The target was a bacterial transporter, or possibly a single domain of one. Its binding site comprised an exposed strand, the neighbouring strands and the loops around them.

Target sequence: MPGETNLTRLLSSMQPTLREGEYVFCTLPSLNGQDLDPLGFFREEEGMTLILPRHQAEAAGLPYSAVFAMITLSVHSSLEAVGFLAAIATRLASHGISVNPVSAFYHDHLFVPVAQAETAIALLHELVAENGTNGS

Starting minibinder, 74 residues: DRRRREYGVFGFRNPDGSRTFVVQAVDVDNPNASDNYEGRARNEEELRAALRYVAERFDLDIDVDEIVRLFRLR

Predicted structure:
Amino acid sequence: MPGETNLTRLLSSMQPTLREGEYVFCTLPSLNGQDLDPLGFFREEEGMTLILPRHQAEAAGLPYSAVFAMITLSVHSSLEAVGFLAAIATRLASHGISVNPVSAFYHDHLFVPVAQAETAIALLHELVAENGTNGS
Amino acid sequence: DRRRREYGVFGFRNPDGSRTFVVQAVDVDNPNASDNYEGRARNEEELRAALRYVAERFDLDIDVDEIVRLFRLR
Repeated sequence: MPGETNLTRLLSSMQPTLREGEYVFCTLPSLNGQDLDPLGFFREEEGMTLILPRHQAEAAGLPYSAVFAMITLSVHSSLEAVGFLAAIATRLASHGISVNPVSAFYHDHLFVPVAQAETAIALLHELVAENGTNGS
Repeated sequence: DRRRREYGVFGFRNPDGSRTFVVQAVDVDNPNASDNYEGRARNEEELRAALRYVAERFDLDIDVDEIVRLFRLR
């Protein structure tokens, strides 16, 4: 009972927000002399992949294959409930939407294909409503 | 025998010029095995110290100089 209540509270309160702007993933062999301000990066076996605002990648002439939107989830707990991100990923996957989550203490961030961003945000709002109280 | 891990670093810029950074580590052979760290760095020295701590705690081969150059704390 309490564990399910905690998950339900997180899902009903997460307040999905579609962030302004578009992001791209750029894989680079080196970082020589570029005036970049990445949101983050991934160190992988194949190299380093930067997450950049699309306009920075274009201004720097960096190639990318896909464009993403960022959705922020407001999480007000110091600990995520078991299954929180899994429930989100499962709901999006059921509609063919892949997600790259970044979990932080106060917020989770999801990167979804920009073409599917409106569908993704709508599905997340449905998930909120399914776990919330009636009458809003 | 080496544990193979991939990792990501995110650095959200704060209004005061510091960064809130997140490190995610995932085992290549077991993606359900993950670690997350969040910290705040006001300057380069703090970022370096935090990254060395995370590298040891998460068993990561982090190029600290590379990350510091990317996030440009002053």

In the starting model, the binder's first strand paired with the target, Tyr7, Val9 and the following Gly11 making backbone hydrogen bonds to target Arg43, Phe41 and Leu39. The binder's second helix covered target Leu31, Pro38 and Phe41. Binder Phe10 lay against target Ile51 and Val102, while the binder's other strands met the target loop at Ala104 and Phe105.

All structures and outcomes here were computed, and none was measured. Each variant was built on and compared with the incumbent, the best design up to that point.

## Variant 1: G8A, F12K, N36D

Together, G8A, F12K and N36D were predicted to be harmful, and were dropped. Binder Phe12 had rested on target Leu39 and His109, where lysine would substitute a charge for an aromatic face. That may have contributed, but no reliable pose emerged and the three effects could not be separated.

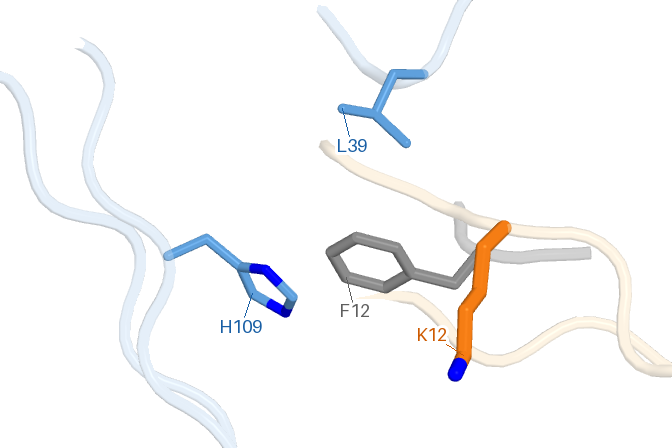
F12K near target Leu39 and His109, with the variant laid onto the earlier pose, the old side chain gray, the new one orange and target residues blue. These views use one predicted model apiece and draw its polar contacts as dashes; a bond that most other predictions lack is treated as absent in the text.

## Variant 2: L70Y

L70Y left predicted binding about unchanged and was not adopted. Tyrosine kept the leucine's contacts with target Leu31, Pro38 and Phe41 and added Leu50, while binder Glu66 lost touch with target Leu31. This hydrophobic patch apparently had room for a ring without rewarding it.

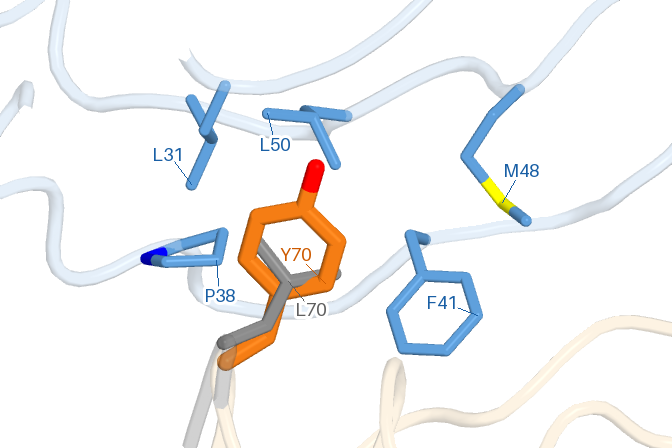
L70Y among target Leu31, Pro38, Phe41, Met48 and Leu50.

## Variant 3: G8K, F10L, I67E

Combining G8K, F10L and I67E greatly reduced predicted binding, and the binder could not be placed with confidence. Leucine shrank the side chain facing target Phe42, Ile51 and Val102, glutamate put a charge where isoleucine had touched target Phe41, and lysine added bulk to the pairing strand. Any of these could have been responsible.

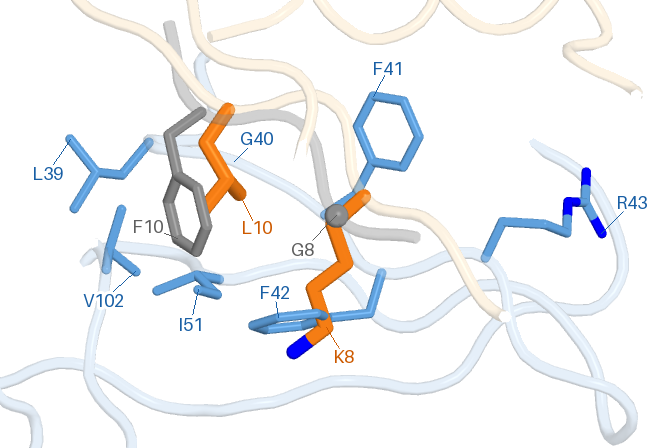
F10L and G8K laid onto the earlier pose, near target Leu39 to Arg43, Ile51 and Val102.

## Variant 4: G11M

G11M was predicted to be harmless, and glycine stayed. The backbone hydrogen bond to target Leu39 survived, but the added side chain found no partner. Elsewhere, binder Gln24 reached target Phe105, while losses included binder Val22's contact with target Ala104.

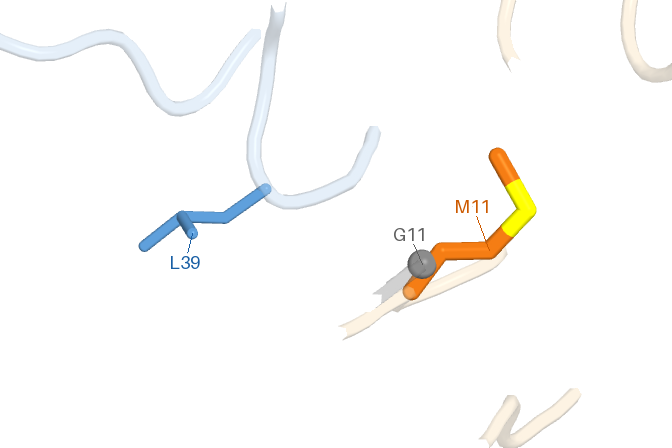
G11M beside target Leu39.

## Variant 5: Y7F, F10D, F12L

With Y7F, F10D and F12L, predicted binding fell sharply, and no dependable pose remained. F10D was the most plausible cause, since it offered a carboxylate to the nonpolar target residues Ile51 and Val102. However, the binder's Tyr7 hydroxyl and Phe12 ring were removed at the same time.

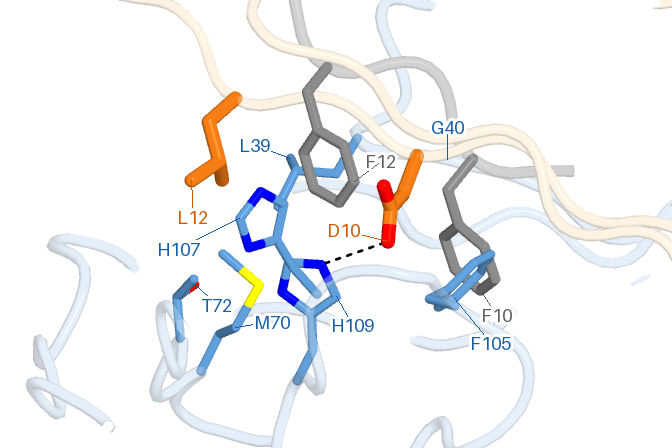
F10D and F12L with target residues including Leu39, Gly40, Met70 and His109.

## Variant 6: E38D, E66A, F71L

The set E38D, E66A and F71L was predicted to be harmful. Binder Glu38 had hydrogen-bonded to the backbone of target Phe105, Glu66 had formed a salt bridge with target Arg43, and Phe71 had touched target Phe41. Smaller side chains may have fallen short of these partners, though the pose was too uncertain to tell.

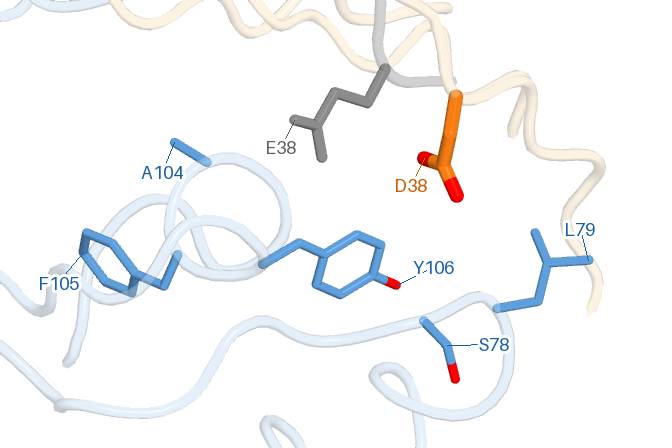
E38D near target Ala104, Phe105 and Tyr106.

## Variant 7: V22L

Predicted binding was essentially unchanged by V22L, so valine was retained. It had sat against target Ala104, whereas leucine only grazed Phe105. The pose shifted, with binder Phe10 trading target Phe42 for Tyr106 and binder Glu38 leaving target Phe105, perhaps to accommodate the longer side chain.

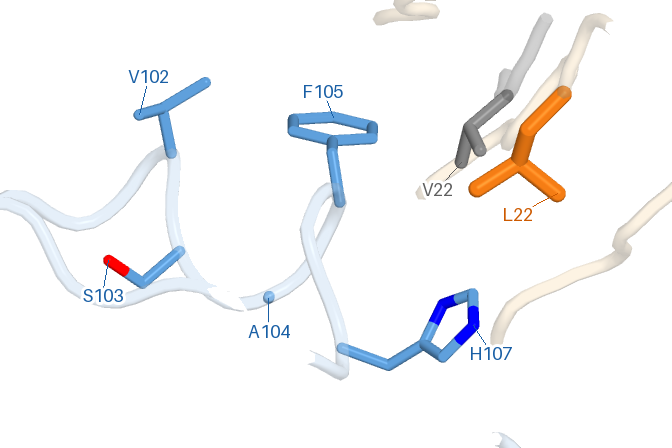
V22L beside target Val102 to Phe105 and His107.

## Variant 8: Y7R, G8W, V9W

Introducing Y7R, G8W and V9W reduced predicted binding and left no trustworthy pose. All three lay in the strand paired with target Phe41 and Arg43. Two tryptophans may have crowded that pairing, and the new arginine may have been repelled by target Arg43.

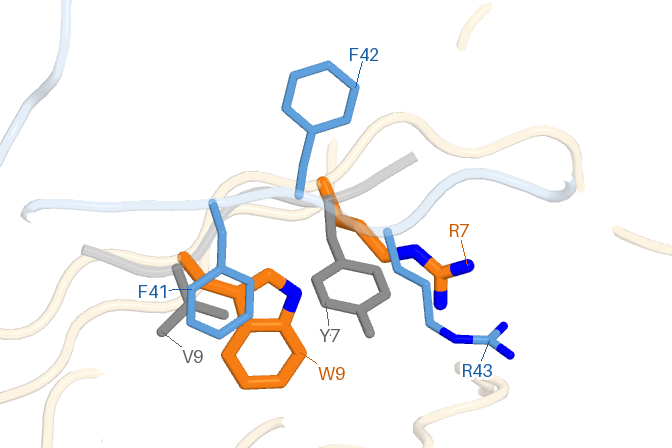
V9W and Y7R with target Phe41, Phe42 and Arg43.

## Variant 9: V9Y

On its own, V9Y was predicted to be harmful. Valine had met target Phe41 through both backbone and side chain, but with tyrosine the binder's placement became uncertain. A large, rigid ring probably fitted poorly there.

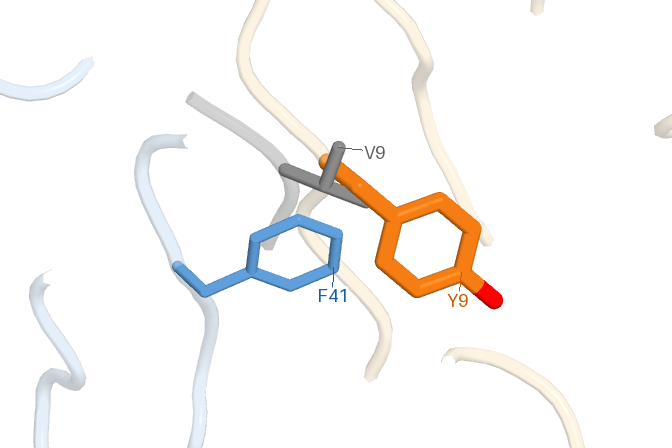
V9Y beside target Phe41.

## Variant 10: L70H

L70H reduced predicted binding, and no convincing pose was found. Since tyrosine had been tolerated, ring size was an unlikely explanation. The more polar histidine was probably a poorer match for target Leu31, Pro38 and Phe41, which leucine had covered.

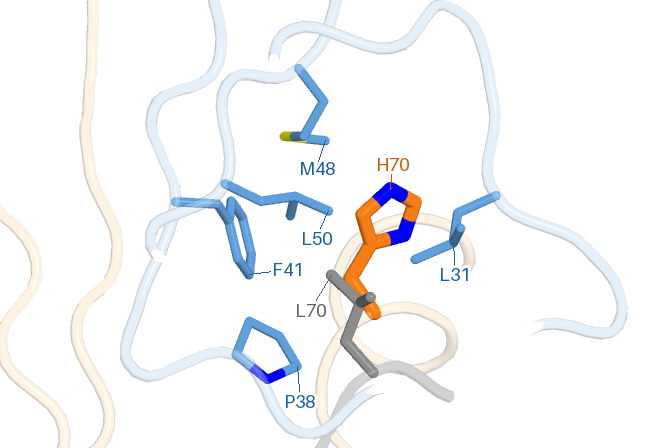
L70H with target Leu31, Pro38, Phe41, Met48 and Leu50.

## Variant 11: R72K

R72K was predicted to be harmless, leaving the starting design as the incumbent. Lysine preserved the salt bridge to target Asp35 and added a hydrogen bond to the backbone of target Leu36. Either positive side chain seemed to suit this acidic loop.

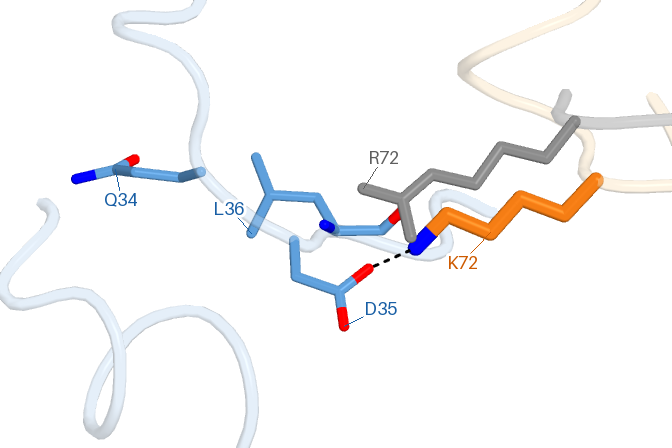
R72K near target Gln34, Asp35 and Leu36.

## Variant 12: V9M

V9M improved predicted binding, and this variant became the incumbent. Methionine kept both the backbone bond and the packing with target Phe41. Binder Phe12 gained target Met70 and binder Phe71 gained target Pro38, although binder Phe10 left target Phe42 and binder Glu38 lost its hydrogen bond. A flexible hydrophobic chain may have settled where tyrosine could not.

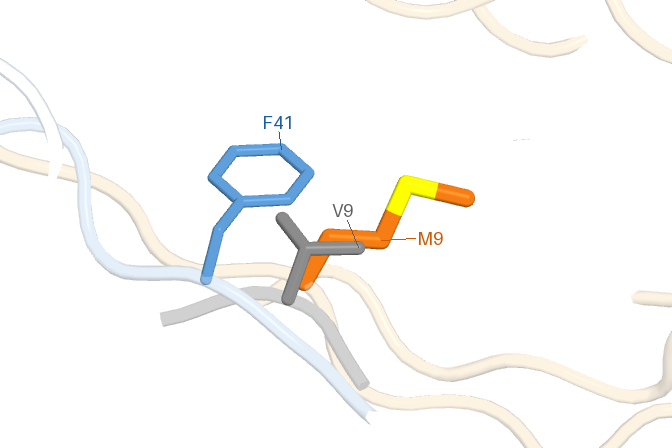
V9M beside target Phe41.

## Variant 13: Y7I, F12Y, F71H

Y7I, F12Y and F71H were together predicted to be very harmful, and the pose became unreliable. Binder Tyr7 and Phe71 had both lain against target Phe41, and binder Phe12 against target Leu39, Met70 and His109. Removing one ring and making two more polar may have weakened this cover, though no single mutation could be blamed.

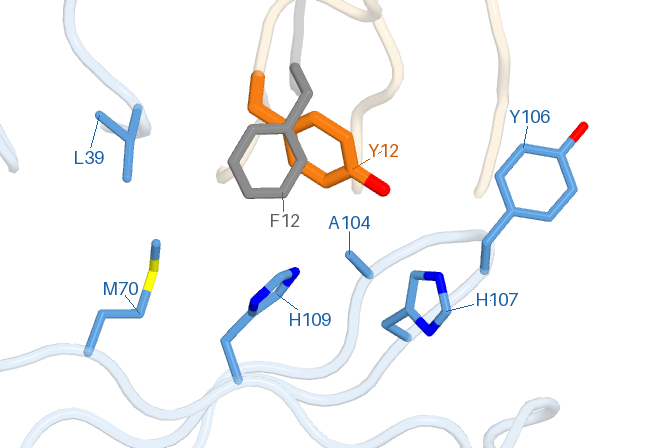
F12Y with target residues including Leu39, Met70 and His109.

## Variant 14: M9Q

Predicted binding was greatly reduced by M9Q, and the binder had no well-defined position. Glutamine resembles methionine in length and flexibility but ends in a polar amide. The comparison suggested that the space beside target Phe41 required hydrophobicity as well as fit.

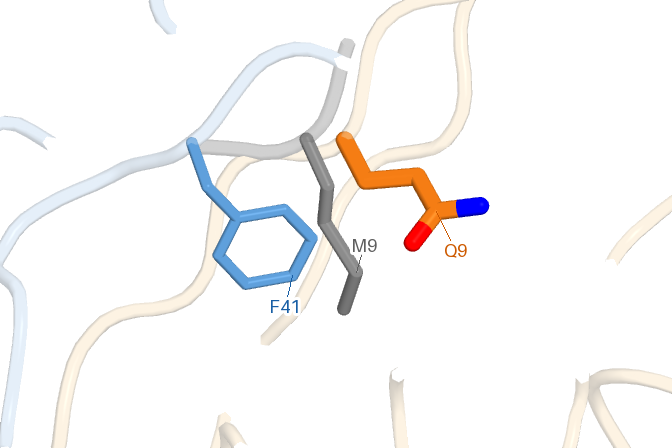
M9Q beside target Phe41.

## Variant 15: E38L

E38L was predicted to be harmful. Glutamate had leaned on target Phe105, whereas leucine made no lasting contact and the pose shifted. New contacts elsewhere, including binder Asn14 with target Tyr106, did not compensate. A longer side chain with a polar tip may have suited this position better.

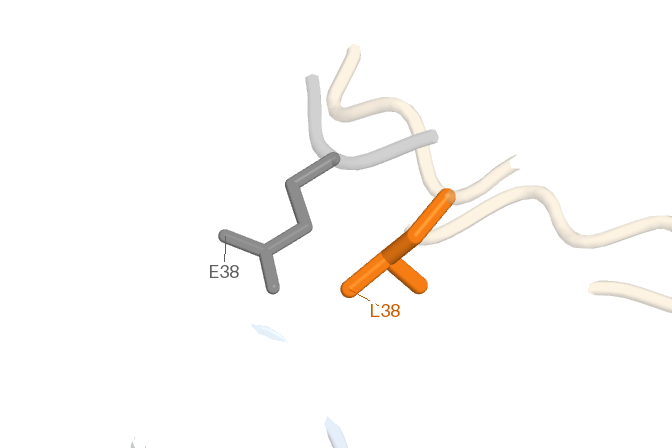
E38L, with the old binder laid onto the new pose and no target residue close enough to draw.

## Variant 16: L70Q

L70Q caused a large reduction in predicted binding and gave no credible pose. In the incumbent, leucine had nestled among target Leu31, Pro38, Met48 and Leu50. As with histidine, burying polar atoms against this greasy patch was the likely cost.

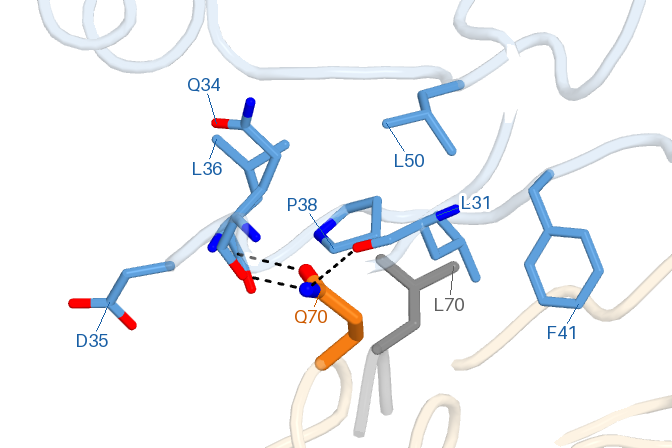
L70Q with target residues including Leu31, Pro38, Phe41 and Leu50.

## Variant 17: T20P

T20P was predicted to be helpful and was carried forward with V9M. Threonine had touched only target Phe105, while proline reached Tyr106 too. Proline rings often sit well against aromatic faces, which may explain the gain. Meanwhile, binder Arg19 exchanged its salt bridge with target Asp37 for a hydrogen bond to the target Pro38 backbone, and binder Phe71 lost some packing.

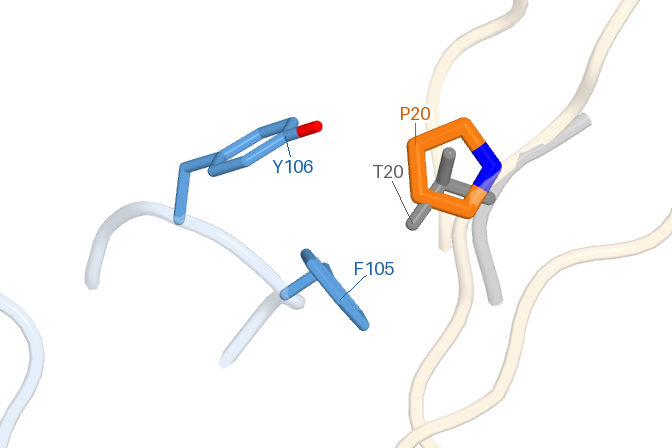
T20P beside target Phe105 and Tyr106.

## Variant 18: V23I, E38K, N43S

Predicted binding improved with V23I, E38K and N43S, and all three entered the incumbent. Binder Lys38 kept the packing against target Phe105 and added a hydrogen bond to its backbone. Binder positions 23 and 43 had no persistent target contact before or after. Lysine was therefore the likeliest contributor, but it was not tested alone.

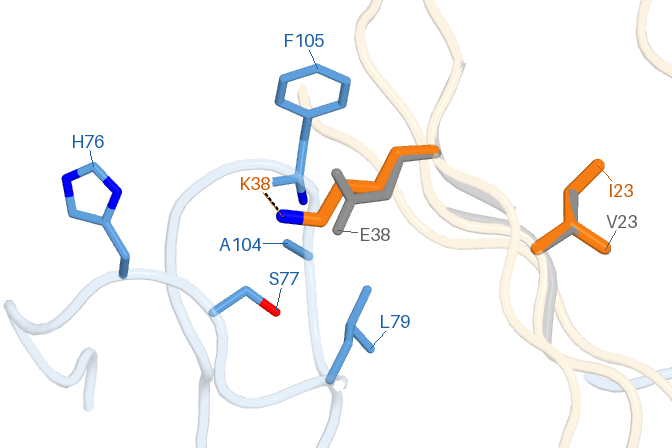
E38K and V23I with target His76, Ser77, Leu79, Ala104 and Phe105.

## Variant 19: S34V

S34V left predicted binding roughly unchanged and was not kept. Neither serine nor valine engaged the target consistently. Binder Pro20 lost its contact with target Tyr106 at no evident cost, so that contact alone may not have explained the benefit of T20P.

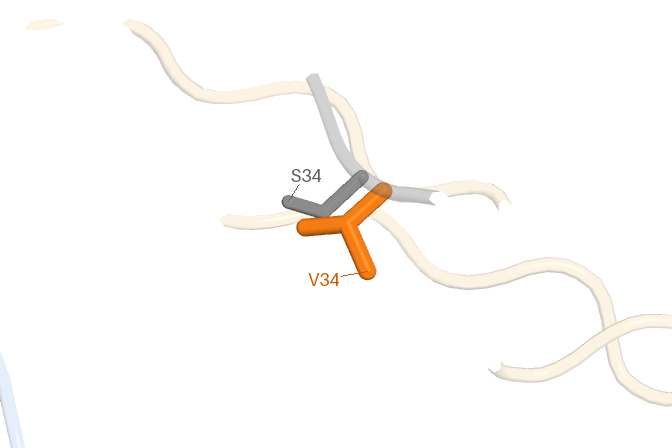
S34V, with no target residue near enough to be drawn.

## The resulting design

The best design overall was variant 18, carrying V9M, T20P, V23I, E38K and N43S. Its predicted binding was greatly improved over the start, and its interface was modelled with confidence.

Final sequence: DRRRREYGMFGFRNPDGSRPFVIQAVDVDNPNASDNYKGRARSEEELRAALRYVAERFDLDIDVDEIVRLFRLR

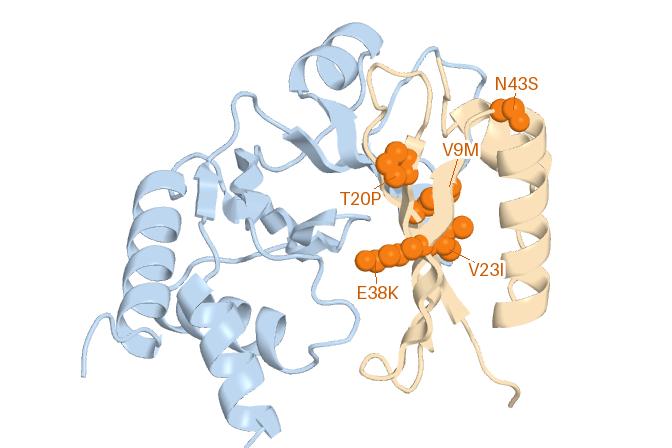
The whole final complex, with the target pale blue, the binder pale orange and side chains that differ from the start as orange spheres.

The predictions favored a binder strand paired with target Leu39 to Arg43 and flanked by hydrophobic side chains. Binder position 9, against target Phe41, did best with flexible, nonpolar methionine, while tyrosine and glutamine were harmful. Position 70 needed a substantial nonpolar surface, leucine or tyrosine, over target Leu31, Pro38 and Leu50, and did poorly with histidine or glutamine. The binder's aromatic Tyr7, Phe10 and Phe12 looked worth keeping, although they were changed only in combinations.

At the target's Phe105 loop, the predictions favored proline at binder position 20 and a long, polar-tipped residue such as lysine or glutamate at 38, rather than leucine. Around the rim, binder Arg13, Arg72 and Glu66 complemented target Asp37, Asp35 and Arg43, and lysine served about equally well at 72. The main things to avoid were polar or charged groups on the hydrophobic patches and additional bulky rings in the middle of the pairing strand.